Designing a minibinder against DNA polymerase III subunit chi

Our target is the chi subunit of DNA polymerase III, part of the DNA replication machinery of Pseudomonadota. Here is its sequence: MTQVDFYILDDKARINRYSLACRLTEKIYHQGRRVFIHTVSADEARHMERLLWTFRQGSFIPHGLLGSADATTTPVIIGSSGDAGEEQDVLINLAPEVPNFFSRFSRVAELIDREPEVKRSGRERFRFYRNRGYPMNTHNIDL

We start from a helical minibinder of 65 residues: MSLSEMSREEALRELIRRIRIFQSALRREERISPERAAAVRRELNRDAAELVRRYGHAEVRRYAQ

Predicted complex (target, then binder):
């Protein structure tokens, strides 16, 4: 059954949800797990792809865009469509809506920062999972 | 020279060196054709996956720091 984890950045946090996605991806990758990062648009997917190369000097996480990356060598895949390929491990959601394929994943990480629209859509996503009875945890992040 | 023909230490150091060169080029916003950049990403991803398979995440991470 899909486990849902909400990561809520404190308003005082020094980082945003994109930087948090990079840090969370790094942690999960070092555990030997796979990550699918879902973004609202192709432009955001490309932004994440570049950010994962540069967010930490000396860090390397093999990653690429859905449809371009070879999944057999690429443990982190980024996409913005209604498709997650064959990914089923960890979903990181950066989009305002819950993607239709979320329930195929073992774990969903929902990232919320201080932007008013992200908070608004985040409350809607929280209700979505709660109303359907998914197991949920909330993590308050002060970085 | 292929990383598979190097010793463990040589292969890991060389992979990290190539990654850092690419990261530096991206940070400097050097003009790299999209096609060439994609090819470099695929090659680095493939090589990293192979060294992780051979030596494990912890060993590769040690050289990346």
């Amino acid at each position: 059954m899909t486990q849902v984890d909400f990561y809520i950045l404190d308003d005082k946090a020094r980082i945003n949800r994109y930087s948090l996605a990079c840090r969370l991806t790094e942690k999960i990758y070092h555990q030997g797990r796979r990550v699918f990062i879902h973004t609202v648009s192709a432009d955001e997917a490309r932004h994440m792809e570049r950010l994962l190369w540069t967010f930490r000097q000396g860090s390397f996480i093999p990653h690429g865009l859905l449809g371009s990356a070879d999944a057999t060598t690429t443990p982190v895949i980024i996409g913005s469509s209604g498709d997650a390929g064959e990914e089923q491990d960890v979903l990181i959601n950066l989009a305002p809506e819950v993607p239709n394929f979320f329930s195929r994943f073992s774990r969903v990480a929902e990232l919320i920062d201080r932007e008013p629209e992200v908070k608004r859509s985040g409350r809607e996503r929280f209700r979505f999972y709660r109303n359907r009875g998914y197991p949920m945890n909330t993590h308050n992040i002060d970085l | 020279m292929s990383l598979s023909e190097m010793s463990r230490e040589e292969a890991l150091r060389e992979l990290i060196r190539r990654i850092r060169i690419f990261q530096s080029a991206l940070r400097r916003e050097e003009r790299i054709s999209p096609e060439r950049a994609a090819a470099v990403r695929r090659e680095l991803n493939r090589d990293a996956a192979e060294l992780v398979r051979r030596y494990g995440h912890a060993e590769v991470r040690r050289y990346a720091q």

The site on the target combines helical residues, including Y29, H30, E49, R50 and W53, with a loop running from R56 through F60 to P62, and H63 on a strand. Every structure and binding change I describe comes from computation rather than measurement. We compare each mutant with the parent sequence, meaning the best design so far.

We begin with R27→N + R61→A. Binder R27 lies against target T54 and Q57, hydrogen-bonding to the T54 backbone, while binder R61 rests on target H30. The prediction flags this pair as probably indistinguishable from the parent sequence, which we keep. The binder shifts, with N27 bonding to target Q57 and A61 meeting target Y29. Gains and losses elsewhere may cancel.

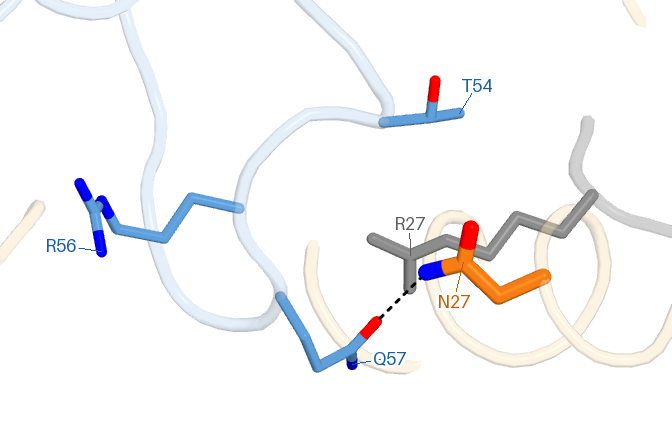
R27→N near target T54, R56 and Q57, with the old side chain gray, the new one orange and target residues blue. These views use one predicted model apiece and draw its polar contacts as dashes; the description keeps to bonds found in a majority of the models.

Now take R61→A alone, shortening the side chain on target H30. What we get is no real shift in predicted binding. Alanine only grazes that histidine, suggesting that the arginine's contact is dispensable.

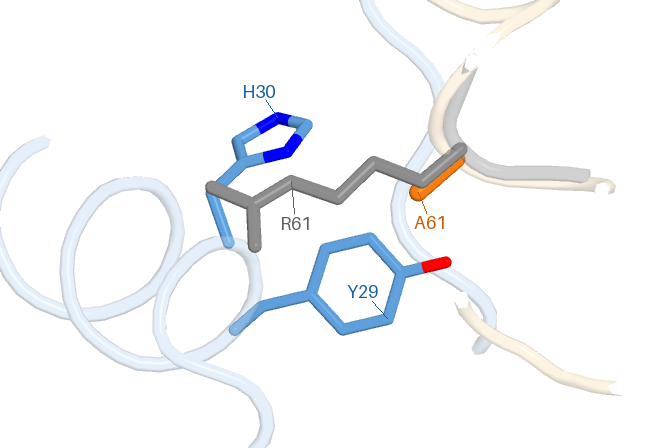
R61→A near target Y29 and H30, with the old binder overlaid on the new pose.

I19→S replaces an isoleucine that leans on target F60. This swap has a neutral influence on modelled binding. Serine still meets the ring, and binder L15 joins it, perhaps making up for the smaller side chain.

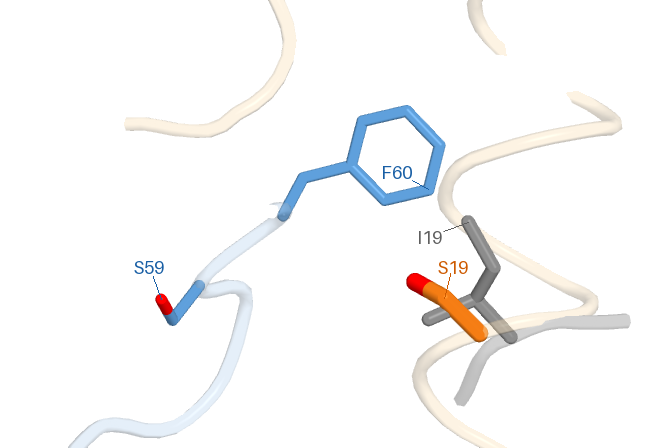
I19→S beside target S59 and F60.

Q23→T changes a glutamine that hydrogen-bonds to the target backbone at W53 and S59. It is predicted to bind much like the parent sequence. Threonine rests against target W53 instead, so those bonds seem replaceable.

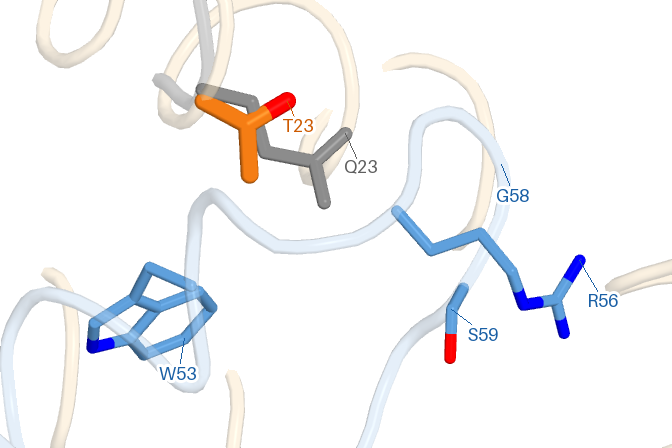
Q23→T with target W53, R56, G58 and S59.

A64→G removes a methyl group from a residue that just brushes target G58. Introduce it, and computed binding stays about level. Glycine brushes the same spot, so there was probably little to lose.

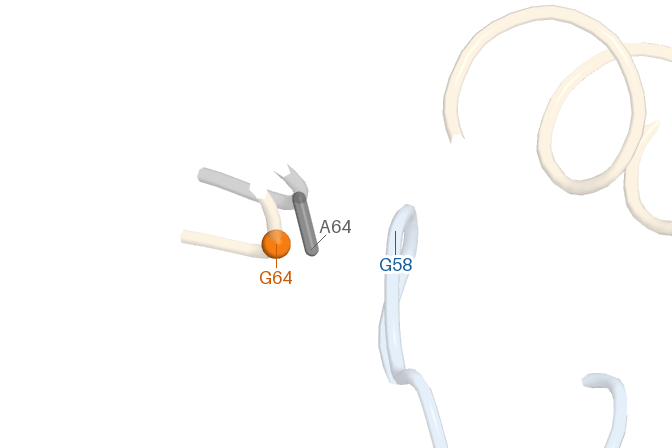
A64→G beside target G58.

Next comes L26→F + R61→H. Binder L26 touches target W53 and makes a backbone hydrogen bond to target R50, while binder R61 sits on target H30. Together the swaps are neutral in the prediction. F26 now meets target T54, and H61 nestles among target Y29, H30 and F60, bonding to the tyrosine. New contacts, we see, need not improve a design.

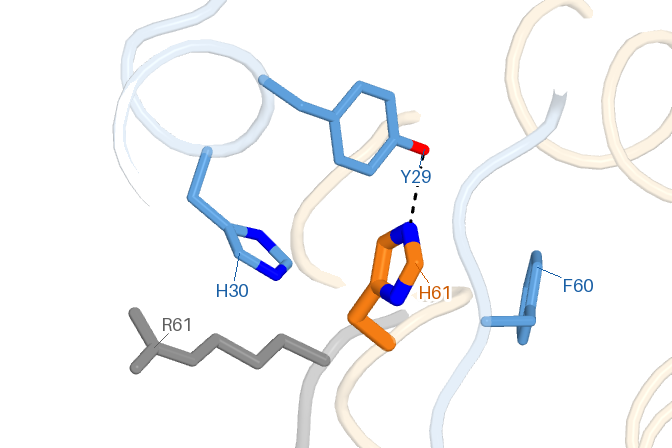
R61→H among target Y29, H30 and F60.

V52→L enlarges a side chain that scarcely reaches target Y29. Its predicted binding is hard to tell from that of the parent sequence. Leucine settles against target P62, apparently for little benefit.

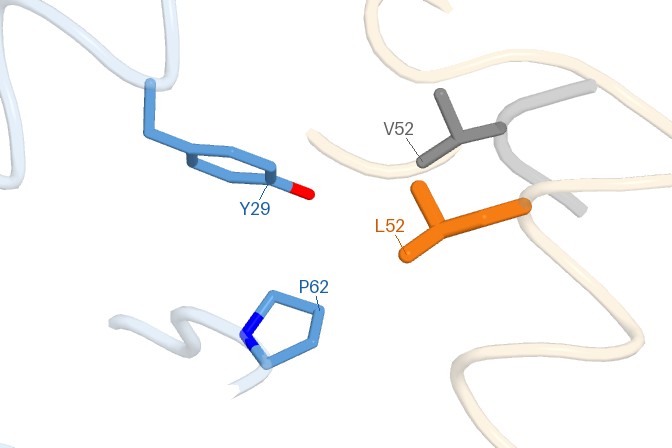
V52→L with target Y29 and P62.

R61→E reverses the charge beside target H30. Make this swap and expected binding hardly moves. Glutamate keeps the contact and adds a hydrogen bond to that histidine. With alanine and histidine also tolerated, binder position 61 looks permissive.

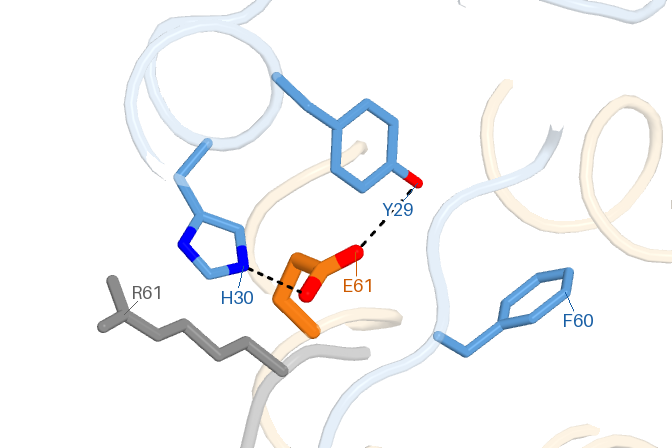
R61→E near target Y29, H30 and F60.

R46→H replaces an arginine lying against target T73. The computed effect is neutral, so the starting design is still our parent sequence. Histidine hardly reaches the threonine, which suggests that this contact matters little.

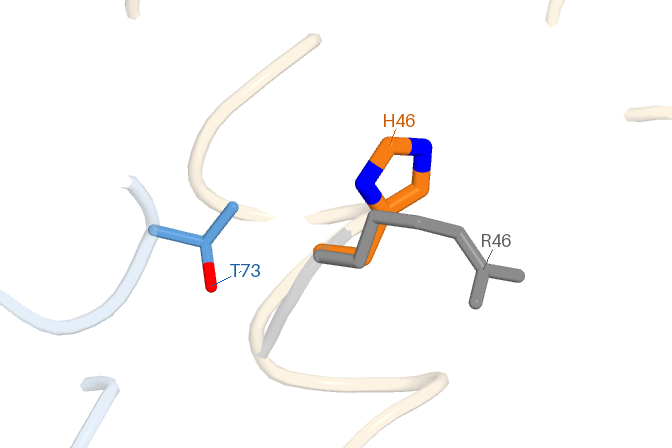
R46→H beside target T73.

R41→K alters a residue that touches target E49 and W53 and forms a salt bridge with the glutamate. The prediction flags it as probably far tighter, and it becomes the parent sequence. Lysine keeps the salt bridge and the tryptophan contact. Binder Q23 gains bonds to the target backbone at R56 and G58, and binder L44 reaches target F60. A slimmer positive group may let the binder seat more comfortably.

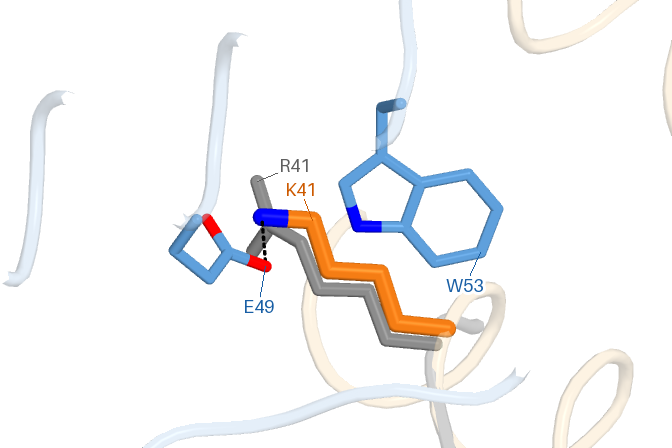
R41→K with target E49 and W53.

On that background we try R36→E + V52→H. Binder R36 has no lasting target contact, and V52 only skims target Y29. What we get is a decline in predicted binding, so the pair is dropped. H52 lies against that tyrosine and hydrogen-bonds to it, while E36 finds no steady partner on the target. These contacts do not explain the loss.

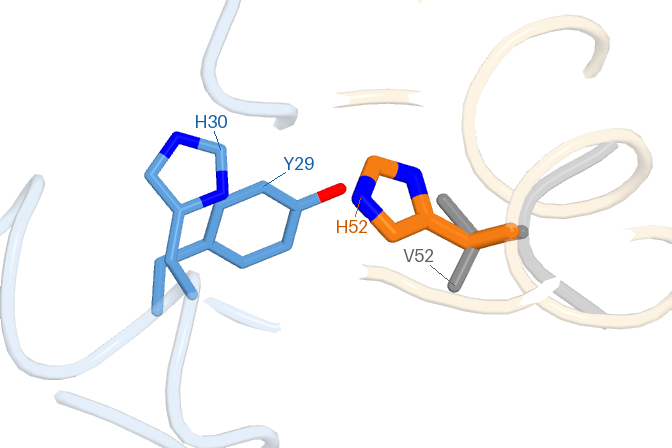
V52→H near target Y29 and H30.

Now consider L44→R + V52→H. Binder L44 rests on target W53 and F60, with V52 again at the edge of target Y29. This pair strongly favors modelled binding, and both swaps join K41 in the parent sequence. R44 keeps the tryptophan contact and bonds to the backbone of target H63. H52 sits against target Y29 and F60 and bonds to the target backbone at S59 and F60. The binder repositions, bringing its I16 onto target F60 and its F22 off target W53. Side chains that can both pack and hydrogen-bond may suit this mix of rings and accessible backbone, though neither swap was tested alone.

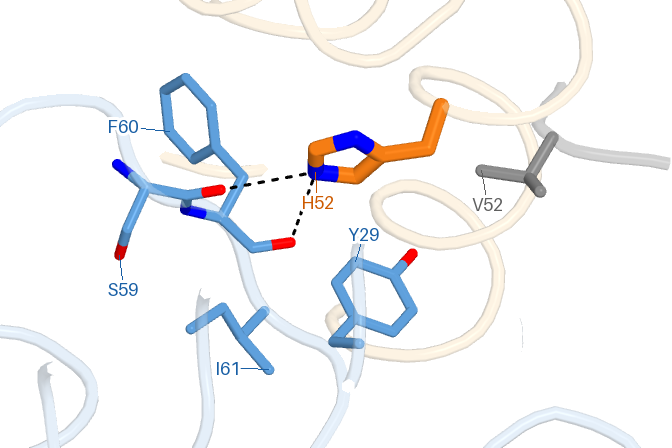
V52→H with target Y29, S59, F60 and I61.

R42→K changes an arginine in glancing contact with target S68 and D70. The mutant is predicted to be about as tight as the parent sequence, which stays. Lysine forms a salt bridge with that aspartate, perhaps gaining little more than it costs to displace water from the charges.

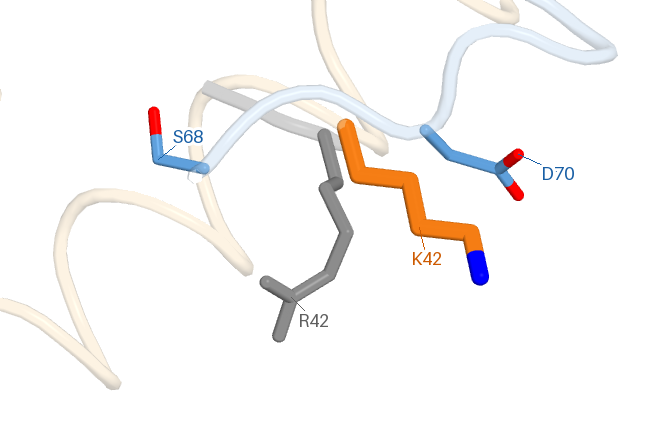
R42→K beside target S68 and D70.

Then we have N45→Q + L51→Y. Binder N45 touches target P62 and bonds to the backbone of target H63, while binder L51 leans on target F60. Introduce both and predicted binding falls steeply, so neither is kept. Q45 retains the backbone bond but lies against target W53, and Y51 has no stable target contact. The binder shifts, and its I16 and R44 lose their holds on target F60 and H63, respectively. Either larger side chain could be spoiling a close fit.

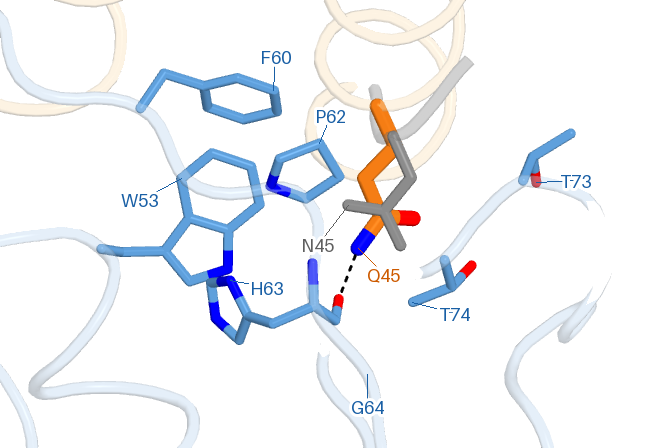
N45→Q with target residues including W53, F60, P62 and H63.

I16→F puts an aromatic ring where isoleucine meets target F60. This swap strongly disfavors computed binding and is discarded. Phenylalanine still touches the target ring, but the binder moves: its L51 leaves that ring, and its R44 loses the bond to target H63. The extra bulk probably forces a poorer seating.

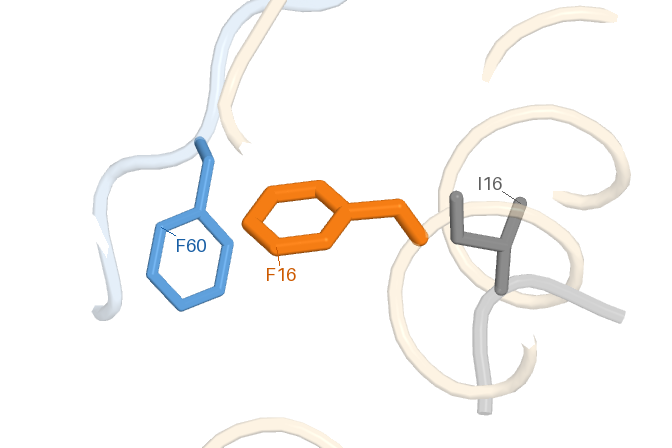
I16→F beside target F60.

A25→L + A64→L enlarges two alanines. Binder A25 has no persistent target contact, while A64 by now rests on target G58 and F60. The prediction marks the pair as probably tighter, and we carry both forward. L25 still lacks a steady target partner, and L64 keeps both of alanine's. Binder L26 and R27 gain backbone hydrogen bonds to target R50, though some other contacts go. Leucine at 64 may cover the target loop more fully, and either swap could adjust how the helices sit, so we cannot assign the credit.

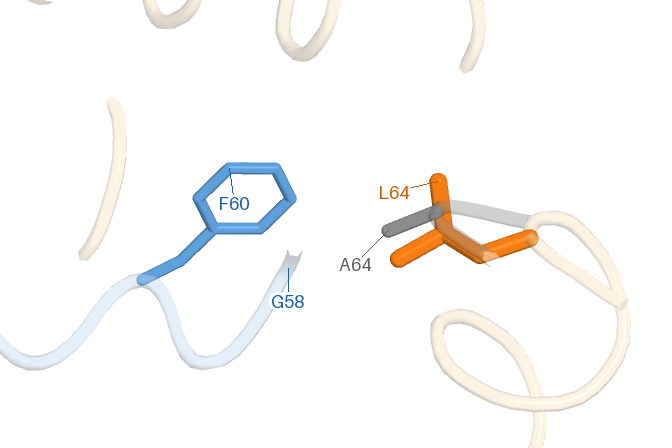
A64→L with target G58 and F60.

In I19→Y + A48→E, both original residues touch target F60, and binder A48 also meets target P62. What we get is a large decline in predicted binding, and the parent sequence stands. The binder cannot be placed reliably, so we have no new contacts to read. A charge against those nonpolar residues could be costly, as could the bulk of tyrosine.

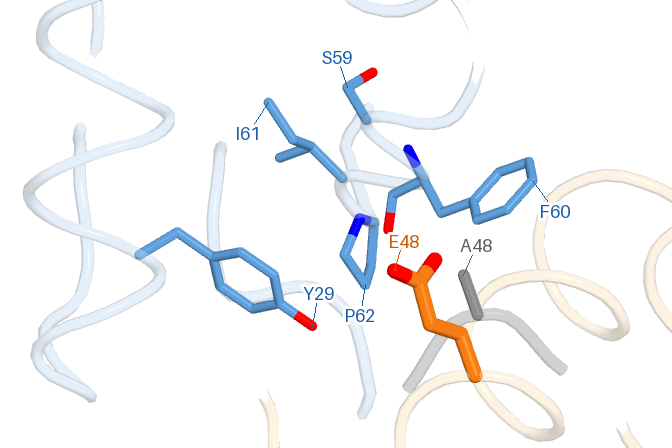
A48→E near target Y29, S59, F60, I61 and P62, with the mutant overlaid on the earlier design's pose.

The best design overall carries A25→L + R41→K + L44→R + V52→H + A64→L. Its interface is modelled with confidence, and it is predicted to bind far better than the start. Here is its sequence: MSLSEMSREEALRELIRRIRIFQSLLRREERISPERAAAVKRERNRDAAELHRRYGHAEVRRYLQ

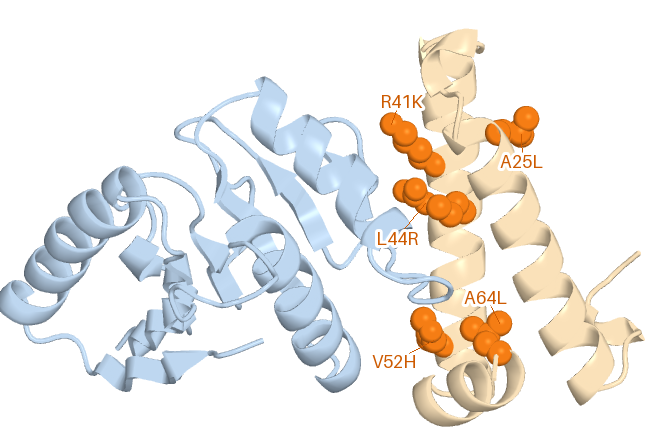
The final complex, with the target pale blue, the binder pale orange and side chains that differ from the start as orange spheres.

So what does this target want? Around target F60, the predictions favor a snug aliphatic surface, supplied by binder I16, I19, A48, L51, V60 and L64. Binder Q23, L26 and R27 cover target W53. Opposite target E49, they favor lysine over arginine at binder position 41, the one gain traced to a single swap. They also favor arginine at 44 together with histidine at 52: R44 pairs with target E49 and joins binder N45 in bonding to the backbone of target H63, while H52 engages target Y29 and F60. The leucines at binder positions 25 and 64 are likewise supported only as a pair.

The predictions argue against phenylalanine at binder position 16, and against the combinations N45→Q + L51→Y, I19→Y + A48→E and R36→E + V52→H. The swaps tried at binder positions 42, 46 and 61 make little difference. Above all, the predictions favor preserving the close fit around target F60 along with the polar links to target E49 and H63.